Engineer: The target is a DUF4258 domain-containing protein from Bacillota, possibly a single domain of it.

Target sequence: MSAKVIKAFRKRIEENVKKLFKEGSVKWDPHALAELDNDDITTEEVKAAIDSIELIELYWTHGYYSPKCLLYISIPGKPHTHIVTILSDTHVYVKTGYIVSDAKKFKSDGKTRVKDFEK

Starting minibinder: DEEEPEDRRDTRRILRILERAMELAENESESAALAYLRRAKRDGKISGSTASHFTSFVRAYVAENQ

Computed backbone of the complex, before any changes:
């Protein structure tokens, strides 16, 4: 029951992110723009690839915030890429985005966290 | 690192609220689940945005399973 409910909810979150992106209901944090630019990724490339997202992690910070989403995205011509969003009921707020480069944190698929008890 | 130990605890607490709302929807009624979510929001246990996401999920799930 609980695992099935949470899995279904995660899928709905993925779909909500895609829907809001396609509607143009996206706000870009200046930090996200700078990080993506450093990795030679445009916001248009992210938008065009939005159907490829996979929710890696869903979490809340300090109890009263909108859910935060760590998303994998497959952008043609780019290595594995992550975007971090906050999902409100009206907008997706892109907080950061970057090419996945830290093999200590993620496996080679770019999607599976390497568990590390002592970081 | 985006995920802190406190975030994992908060995340479990928040998702338990969704699980309880779904138990109410299945065992009692959609209305009981939505009332529970309104109370959780009023009491500061979830944000308005989170309550909106949970409410929409409960409604969609009930509609798909009738």
């Amino acid at each position: 029951m609980s695992a099935k409910v949470i899995k279904a909810f995660r899928k709905r979150i993925e779909e909500n992110v895609k829907k809001l992106f396609k509607e143009g209901s996206v706000k870009w944090d200046p930090h996200a723009l700078a990080e993506l630019d450093n990795d030679d990724i445009t916001t248009e490339e992210v938008k065009a690839a939005i159907d490829s997202i996979e929710l890696i992690e869903l979490y809340w910070t300090h109890g009263y915030y909108s859910p935060k989403c760590l998303l994998y995205i497959s952008i043609p011509g780019k290595p594995h890429t992550h975007i971090v969003t906050i999902l409100s009921d009206t907008h997706v707020y892109v907080k950061t985005g970057y090419i996945v480069s830290d093999a200590k944190k993620f496996k080679s698929d770019g999607k599976t966290r390497v568990k590390d008890f002592e970081k | 690192d985006e995920e802190e130990p406190e975030d994992r605890r908060d995340t479990r607490r928040i998702l338990r609220i969704l699980e309880r709302a779904m138990e109410l929807a299945e065992n009692e009624s959609e209305s009981a689940a939505l009332a529970y979510l309104r109370r959780a929001k009023r009491d500061g246990k979830i944000s308005g945005s989170t309550a909106s996401h949970f409410t929409s999920f409960v409604r969609a799930y009930v509609a798909e399973n009738q």

Analyst: All structures and effects on binding here are computed, and none is measured.

Engineer: The first step combines I14H, L15F, M22I and S56D. Would one anticipate a drop in predicted binding?

Analyst: No, better binding is predicted, and this becomes the baseline. In the binder's first helix, Leu15 touches target Ile6 and Trp60, while the larger Phe15 also reaches Phe9 and Leu58. Binder positions 14, 22 and 56 keep their partners. Fuller coverage of that hydrophobic patch may explain the gain, though no replacement is isolated.

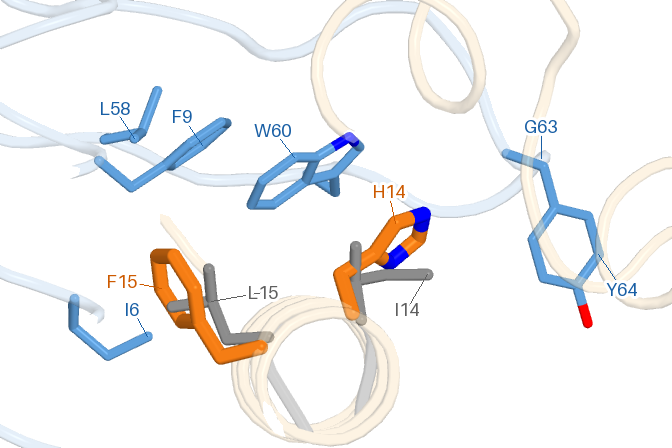
L15F and I14H near target Ile6, Phe9, Leu58 and Trp60, with old side chains gray, new ones orange and target residues blue. Each close-up shows one of several predicted models, with close polar atoms joined by dashes; the discussion ignores those that don't recur across predictions.

Engineer: Is a variant with L18K, T50R, F57I and A60D going to bind worse?

Analyst: Yes, far worse by prediction, with no reliable placement on the target. In the baseline, binder Leu18 and Phe57 lie against target Phe9, and binder Thr50, in the third helix, hydrogen-bonds to target Trp60. Long, charged side chains at 18 and 50 probably suit these aromatic surroundings poorly.

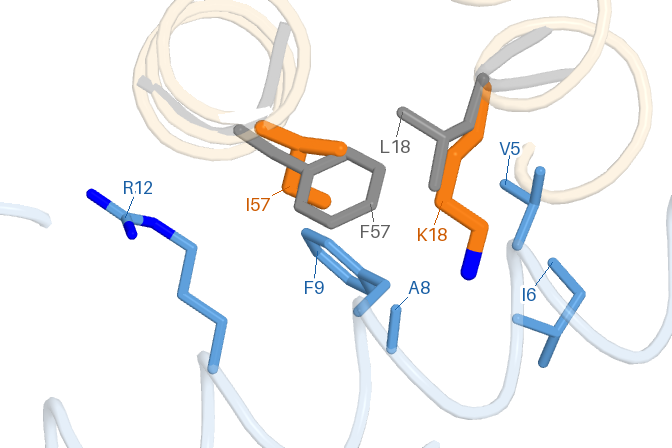
L18K and F57I overlaid on the baseline pose, near target Val5, Ala8, Phe9 and Arg12.

Engineer: Do F15V, L18V, S47R and S49H favour binding or disfavour it?

Analyst: They strongly disfavour it in the prediction. Binder Val15 retains only target Ile6, and Val18 loses target Phe9. Binder loop residue 47 moves from target Tyr65 to the His62 backbone, and His49 meets Tyr65 instead of Ser66. The binder shifts, and its Thr50 loses the hydrogen bond to target Trp60. Shrinking both hydrophobic side chains while enlarging both serines may unseat it.

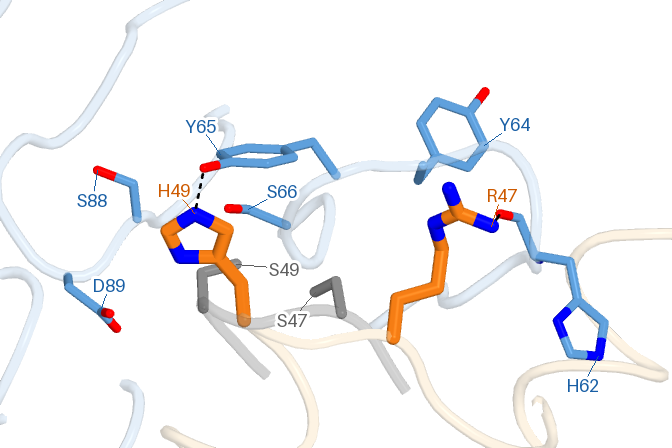
S49H and S47R near target His62, Tyr65, Ser66 and Ser88.

Engineer: Does the binder do better with S49A, D56I and A60V?

Analyst: No, predicted binding is much worse. All three sit in the third helix. Ala49 cannot make the serine's hydrogen bond to target Ser66, and binder His53 slips off target Phe9. Binder positions 56 and 60 still only graze target Arg12, so their greasier side chains gain nothing evident. These small changes don't fully explain the drop.

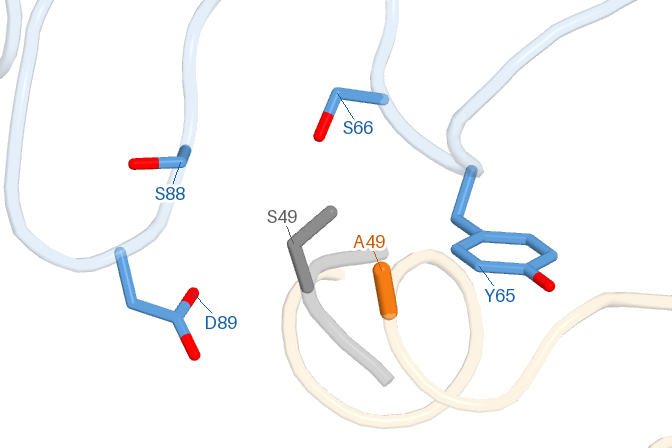
S49A near target Tyr65, Ser66, Ser88 and Asp89.

Engineer: Is F15P alone expected to bind less well than the baseline?

Analyst: Yes, far weaker binding is predicted, and no dependable complex emerges. The binder gives up the ring that covers target Ile6, Phe9, Leu58 and Trp60. Proline also lacks the backbone hydrogen a helix needs, so it probably distorts the first helix.

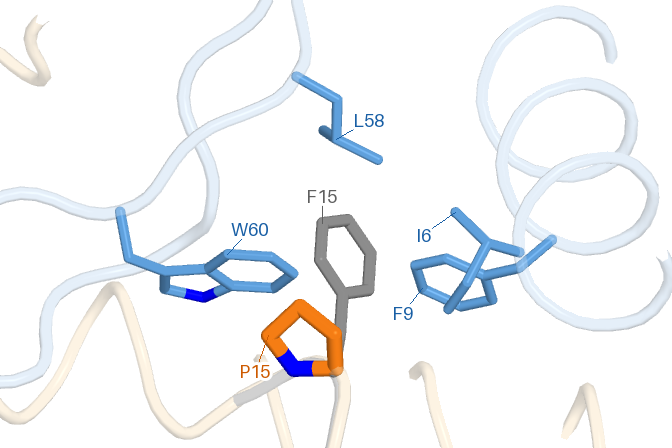
F15P overlaid on the baseline pose, near target Ile6, Phe9, Leu58 and Trp60.

Engineer: Are F15E, S49T and H53V going to make binding worse?

Analyst: No, it is predicted to be about equal, and the baseline stays. Binder Glu15 keeps only target Ile6, and Thr49 loses the bond to target Ser66. Binder Val53 still touches target Phe9 and Leu87 but drops the histidine's backbone bonds. A new hydrogen bond from binder His14 to target Trp60 may compensate. Phenylalanine at 15 thus looks dispensable in this combination.

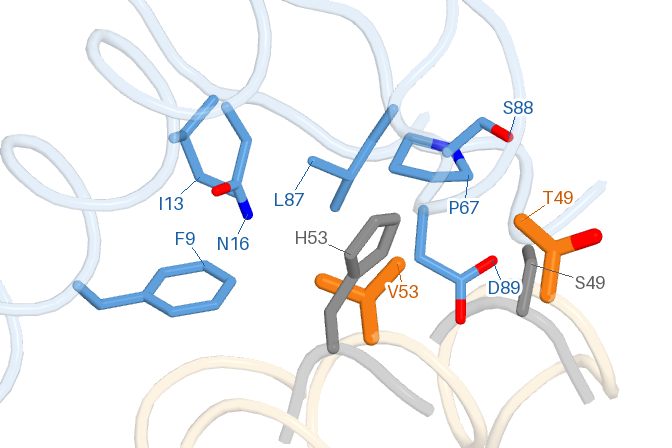
H53V and S49T near target Phe9, Pro67, Leu87 and Ser88.

Engineer: Do R13S, G44P, S47T and T50D favour binding or disfavour it?

Analyst: They are predicted to disfavour it heavily, leaving the binder's position uncertain. Binder Arg13 and Gly44 have no lasting target contact, though proline could strain the binder's loop, where Ser47 meets target Tyr65. Binder Thr50 bonds to target Trp60 and the Tyr65 backbone, and aspartate may bury a charge there. The causes can't be separated.

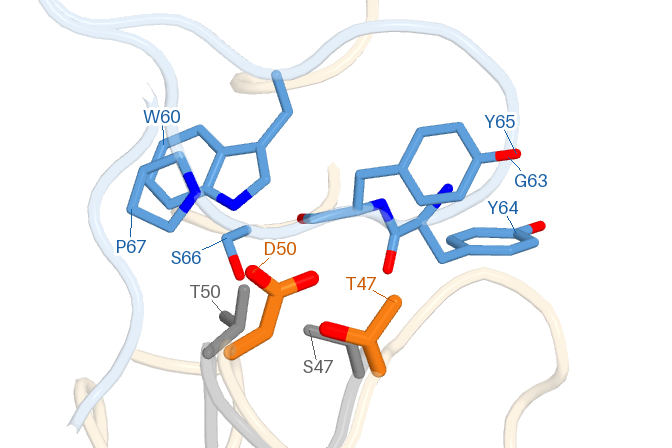
T50D and S47T overlaid on the baseline pose, near target Trp60, Tyr65 and Ser66.

Engineer: Does it bind better with E6S, D7E, E19Q and F57A?

Analyst: No, about the same in the prediction, so none is kept. Binder Ala57 retains target Phe9 but loses Val5, Ala8 and Arg12. Binder Ser6 makes no lasting contact, and Gln19 trades target Ser2 for Met1. Meanwhile binder Glu7 reaches target Tyr59, and binder Ser49 gains hydrogen bonds to target Asp89, perhaps offsetting the lost ring.

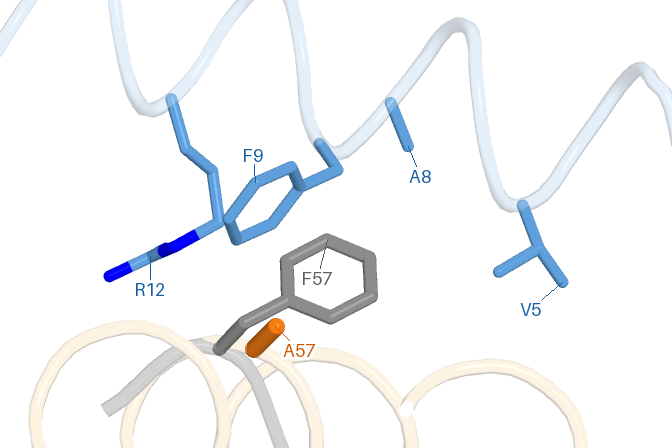
F57A near target Val5, Ala8, Phe9 and Arg12.

Engineer: Would one anticipate a drop in predicted binding with R13T, F54L and Y61E?

Analyst: Yes, much weaker binding is expected, without a trustworthy binding position. Binder Phe54 bridges target Phe9 and Trp60, and leucine may fill that aromatic space poorly. Binder Arg13 and Tyr61 contribute little direct contact, but replacing them could affect the binder's fold.

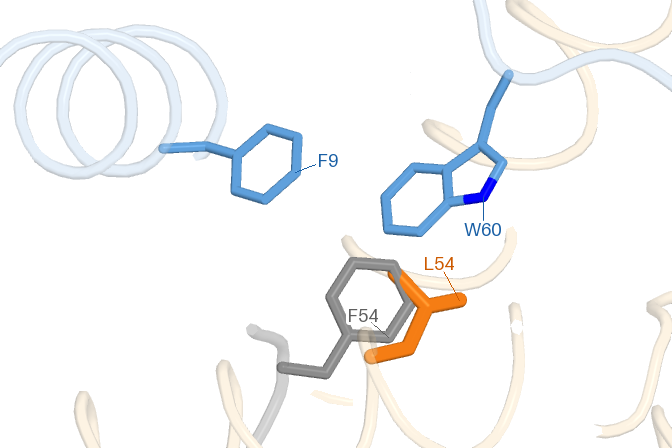
F54L near target Phe9 and Trp60.

Engineer: Is E26I going to bind worse?

Analyst: Yes, far worse according to the model. Binder Glu26, late in the first helix, rests against target Met1, which isoleucine only brushes. Farther away, binder Asp7 and Thr50 lose bonds to the backbone of target His62 and Tyr65, although other contacts appear. A subtle repositioning may be responsible, since the local change explains little.

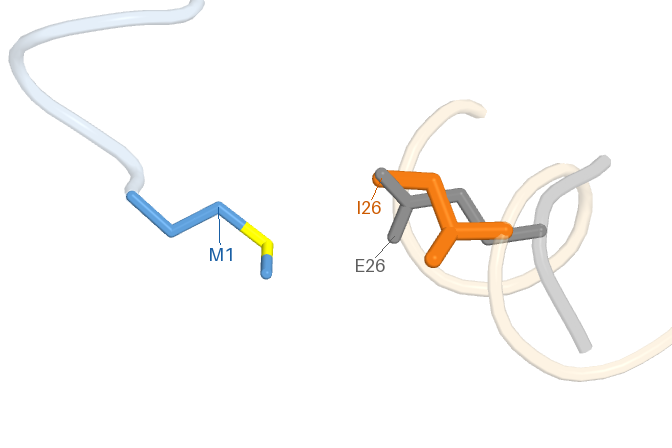
E26I beside target Met1.

Engineer: Does D10N favour binding or disfavour it?

Analyst: It favours predicted binding and joins the baseline. Binder Asp10, in the first helix, only skims the target loop from Trp60 to His62. Asn10 hydrogen-bonds to the backbone of target Trp60 and Gly63. The likely reason is that an amide can donate hydrogen bonds to backbone carbonyls, which a charged aspartate cannot.

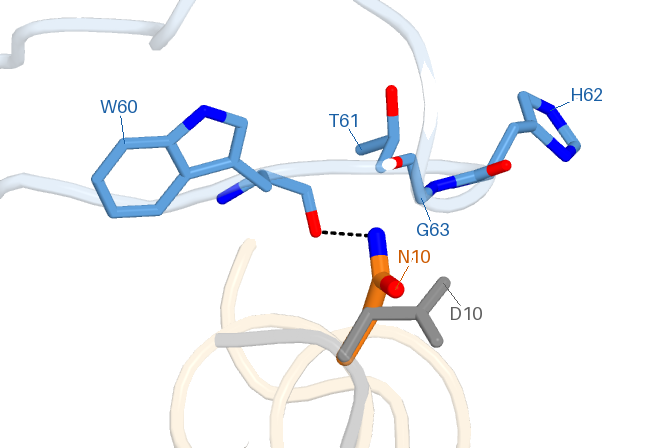
D10N near target Trp60, Thr61, His62 and Gly63.

Engineer: Does it bind better with H14S, E19V and S49V?

Analyst: No, predicted binding is about the same, and the baseline stands. Binder Ser14 still touches target Trp60, and Val19 exchanges target Met1 for Val5. Binder Val49 sits against target Ser66 and Ser88 without a hydrogen bond, while binder Asn10 loses its bond to the Trp60 backbone. Added nonpolar contact may balance the polar losses.

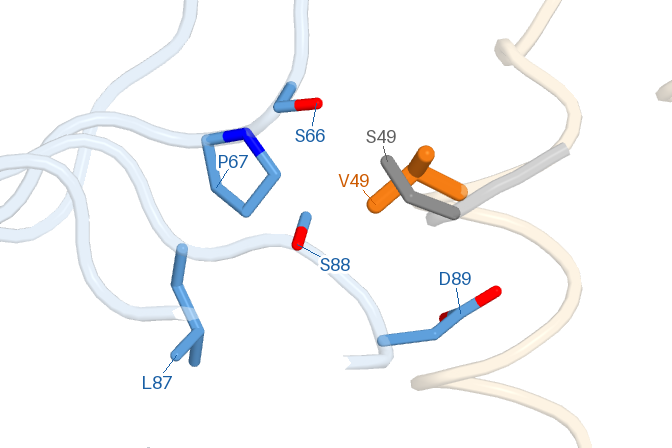
S49V near target Ser66, Ser88 and Asp89.

Engineer: Is a variant with E2K, H14N, S52E and D56E expected to bind less well?

Analyst: Yes, far weaker binding is predicted, and the model finds no convincing arrangement. Binder Glu2 forms a salt bridge with target Arg113, which lysine would repel, although Glu2 also lies near the target's acidic Glu57. Binder Ser52 hydrogen-bonds to target Asp89, so glutamate there would put like charges together. Either could matter, as could the changes at 14 and 56.

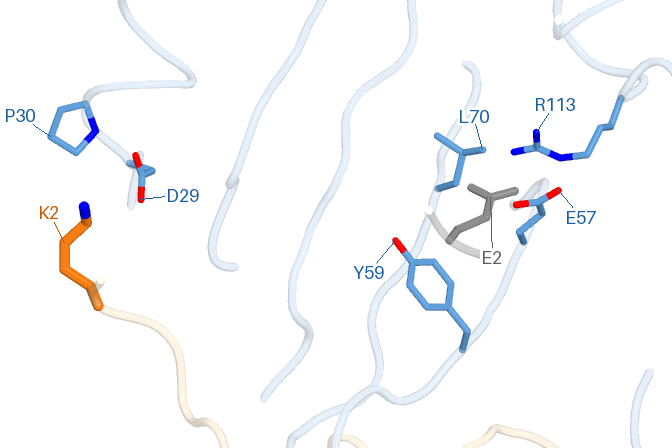
E2K overlaid on the baseline pose, near target Glu57, Tyr59 and Arg113.

Engineer: Is E19P going to bind worse?

Analyst: Yes, the prediction is much worse, with no settled placement. Binder Glu19 touches target Met1 and Ser2. Glutamine and valine are tolerated here in combinations, so the likely trouble is proline disrupting the first helix, as suspected at position 15.

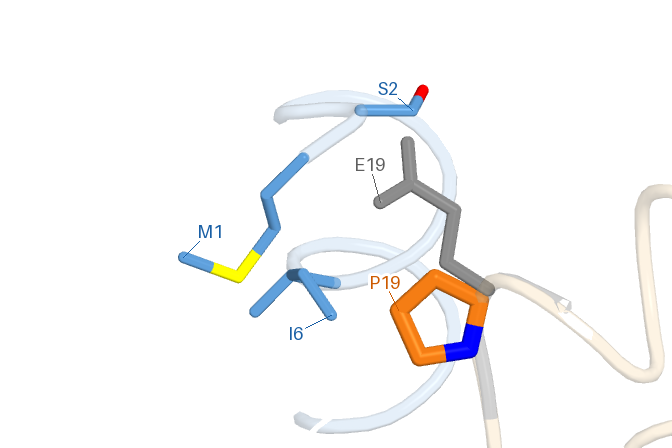
E19P overlaid on the baseline pose, near target Met1, Ser2 and Ile6.

Engineer: Do E3R, N10S and F57L favour binding or disfavour it?

Analyst: They sharply disfavour it in the model, which cannot place the binder reliably. Binder Arg3 might have relieved repulsion from target Glu57, but Ser10 may be too short for the asparagine's backbone bonds. Binder position 57 also loses its ring beside target Phe9, though the earlier alanine variant cautions against blaming that alone.

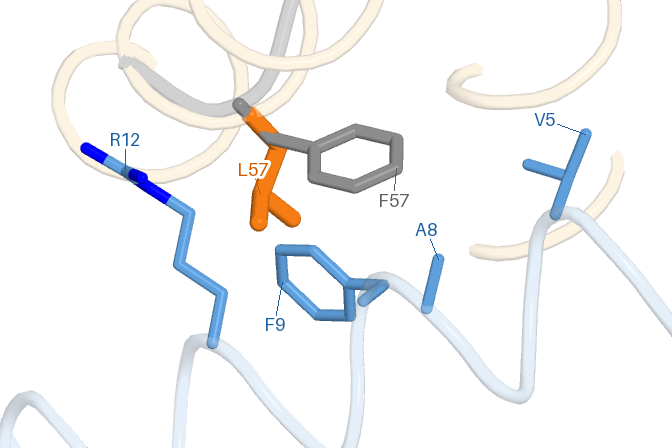
F57L overlaid on the baseline pose, near target Val5, Ala8, Phe9 and Arg12.

Engineer: Does it bind better with R13L, L18F, S47K and S49V?

Analyst: No, far worse by prediction. Binder Phe18 adds target Val5 and Ile6, but Lys47 loses the serine's bond to the target Tyr64 backbone. Binder Val49 makes only glancing contact, Leu13 has no lasting partner, and Thr11 comes away from target Trp60. Since Val49 is tolerated earlier, the added bulk at 18 or 47 is more suspect.

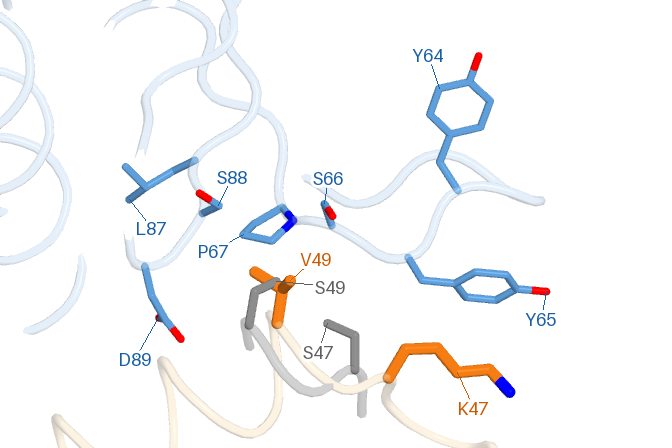
S49V and S47K near target Tyr64, Tyr65, Ser66 and Ser88.

Engineer: Would one anticipate a drop in predicted binding with E2T, D7Y, H53N and F54Y?

Analyst: Yes, much weaker binding is expected, with no credible docking. Binder Thr2 cannot make the salt bridge to target Arg113, and Tyr7 adds bulk beside target Thr61. Binder Asn53 offers less nonpolar surface to target Phe9 and Leu87, and Tyr54 may force a hydroxyl between target Phe9 and Trp60. Any of these could contribute.

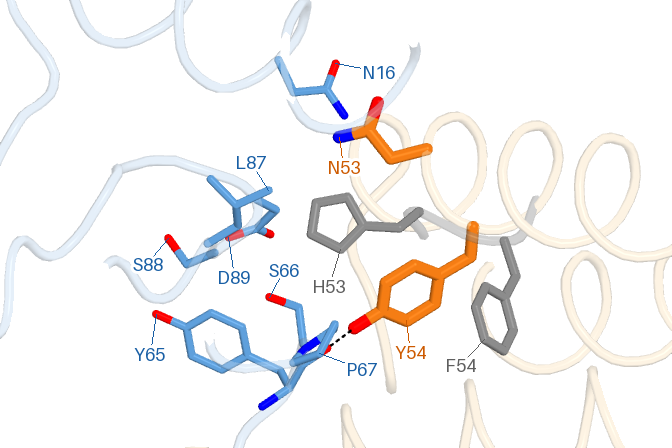
H53N and F54Y near target Tyr65, Pro67, Leu87 and Ser88.

Engineer: Are D7E, E19V and S49D going to make binding worse?

Analyst: No, it is predicted to be better, and all three enter the baseline. The longer binder Glu7 reaches target Tyr59 as well as Thr61, and Val19 leaves target Met1 for hydrophobic Val5 and Ile6. Binder Asp49 keeps the bond to target Ser66 and adds one to the Asp89 backbone, despite their like charges. D7E and E19V each appear earlier in neutral combinations, so the credit belongs to the set.

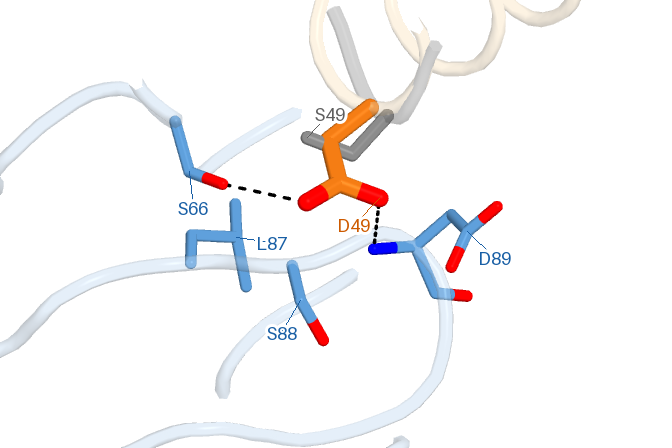
S49D near target Ser66, Leu87, Ser88 and Asp89.

Engineer: Does A60D favour binding or disfavour it?

Analyst: Neither, the prediction suggests, so it isn't kept. Binder Ala60, in the third helix, touches target Arg12, and Asp60 forms a salt bridge with it. However, binder Asp56 loses its own bridge to that arginine, so the interaction seems merely to move.

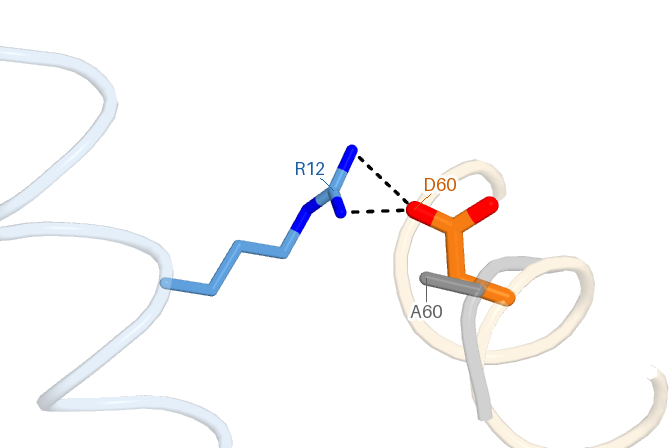
A60D beside target Arg12.

Engineer: Which design is best overall?

Analyst: The one carrying D7E, D10N, I14H, L15F, E19V, M22I, S49D and S56D. Its modelled interface is confident, and its predicted binding is far better than at the start.

Final sequence: DEEEPEERRNTRRHFRILVRAIELAENESESAALAYLRRAKRDGKISGDTASHFTDFVRAYVAENQ

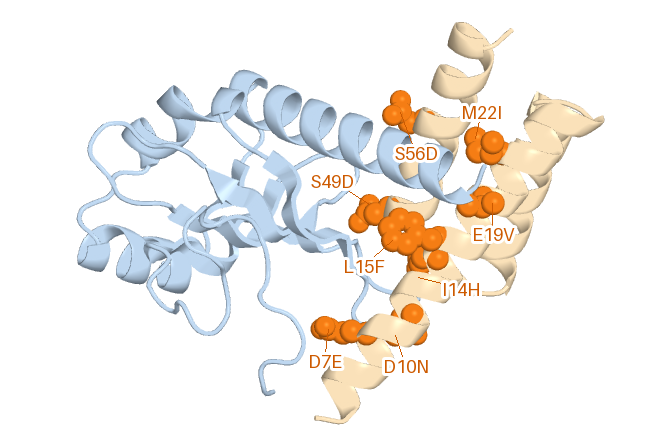
The final complex, with the target pale blue, the binder pale orange and side chains that differ from the start as orange spheres.

Engineer: What does this target want from a binder?

Analyst: The predictions favour hydrophobic cover over target Val5, Ile6, Phe9 and Trp60, supplied by binder Phe15, Leu18, Val19, Ile22, Phe54 and Phe57, with His53 reaching target Leu87. The rings at 15 and 57 can be lost in some combinations, whereas every variant changing 18, 50 or 54 fares much worse, always alongside other replacements.

Around that patch, the predictions favour compact hydrogen-bonding side chains. Binder Asn10, the only gain isolated to one replacement, joins Thr11, Ser47 and Thr50 along the target loop from Trp60 to Tyr65. Binder Asp49 and Ser52 engage target Ser66 and Asp89, and Asp56 pairs with target Arg12, where another acid adds no evident benefit.

They argue against proline in the first helix, isoleucine at 26 and, less certainly, long basic side chains at 47 or a charge at 18 or 50.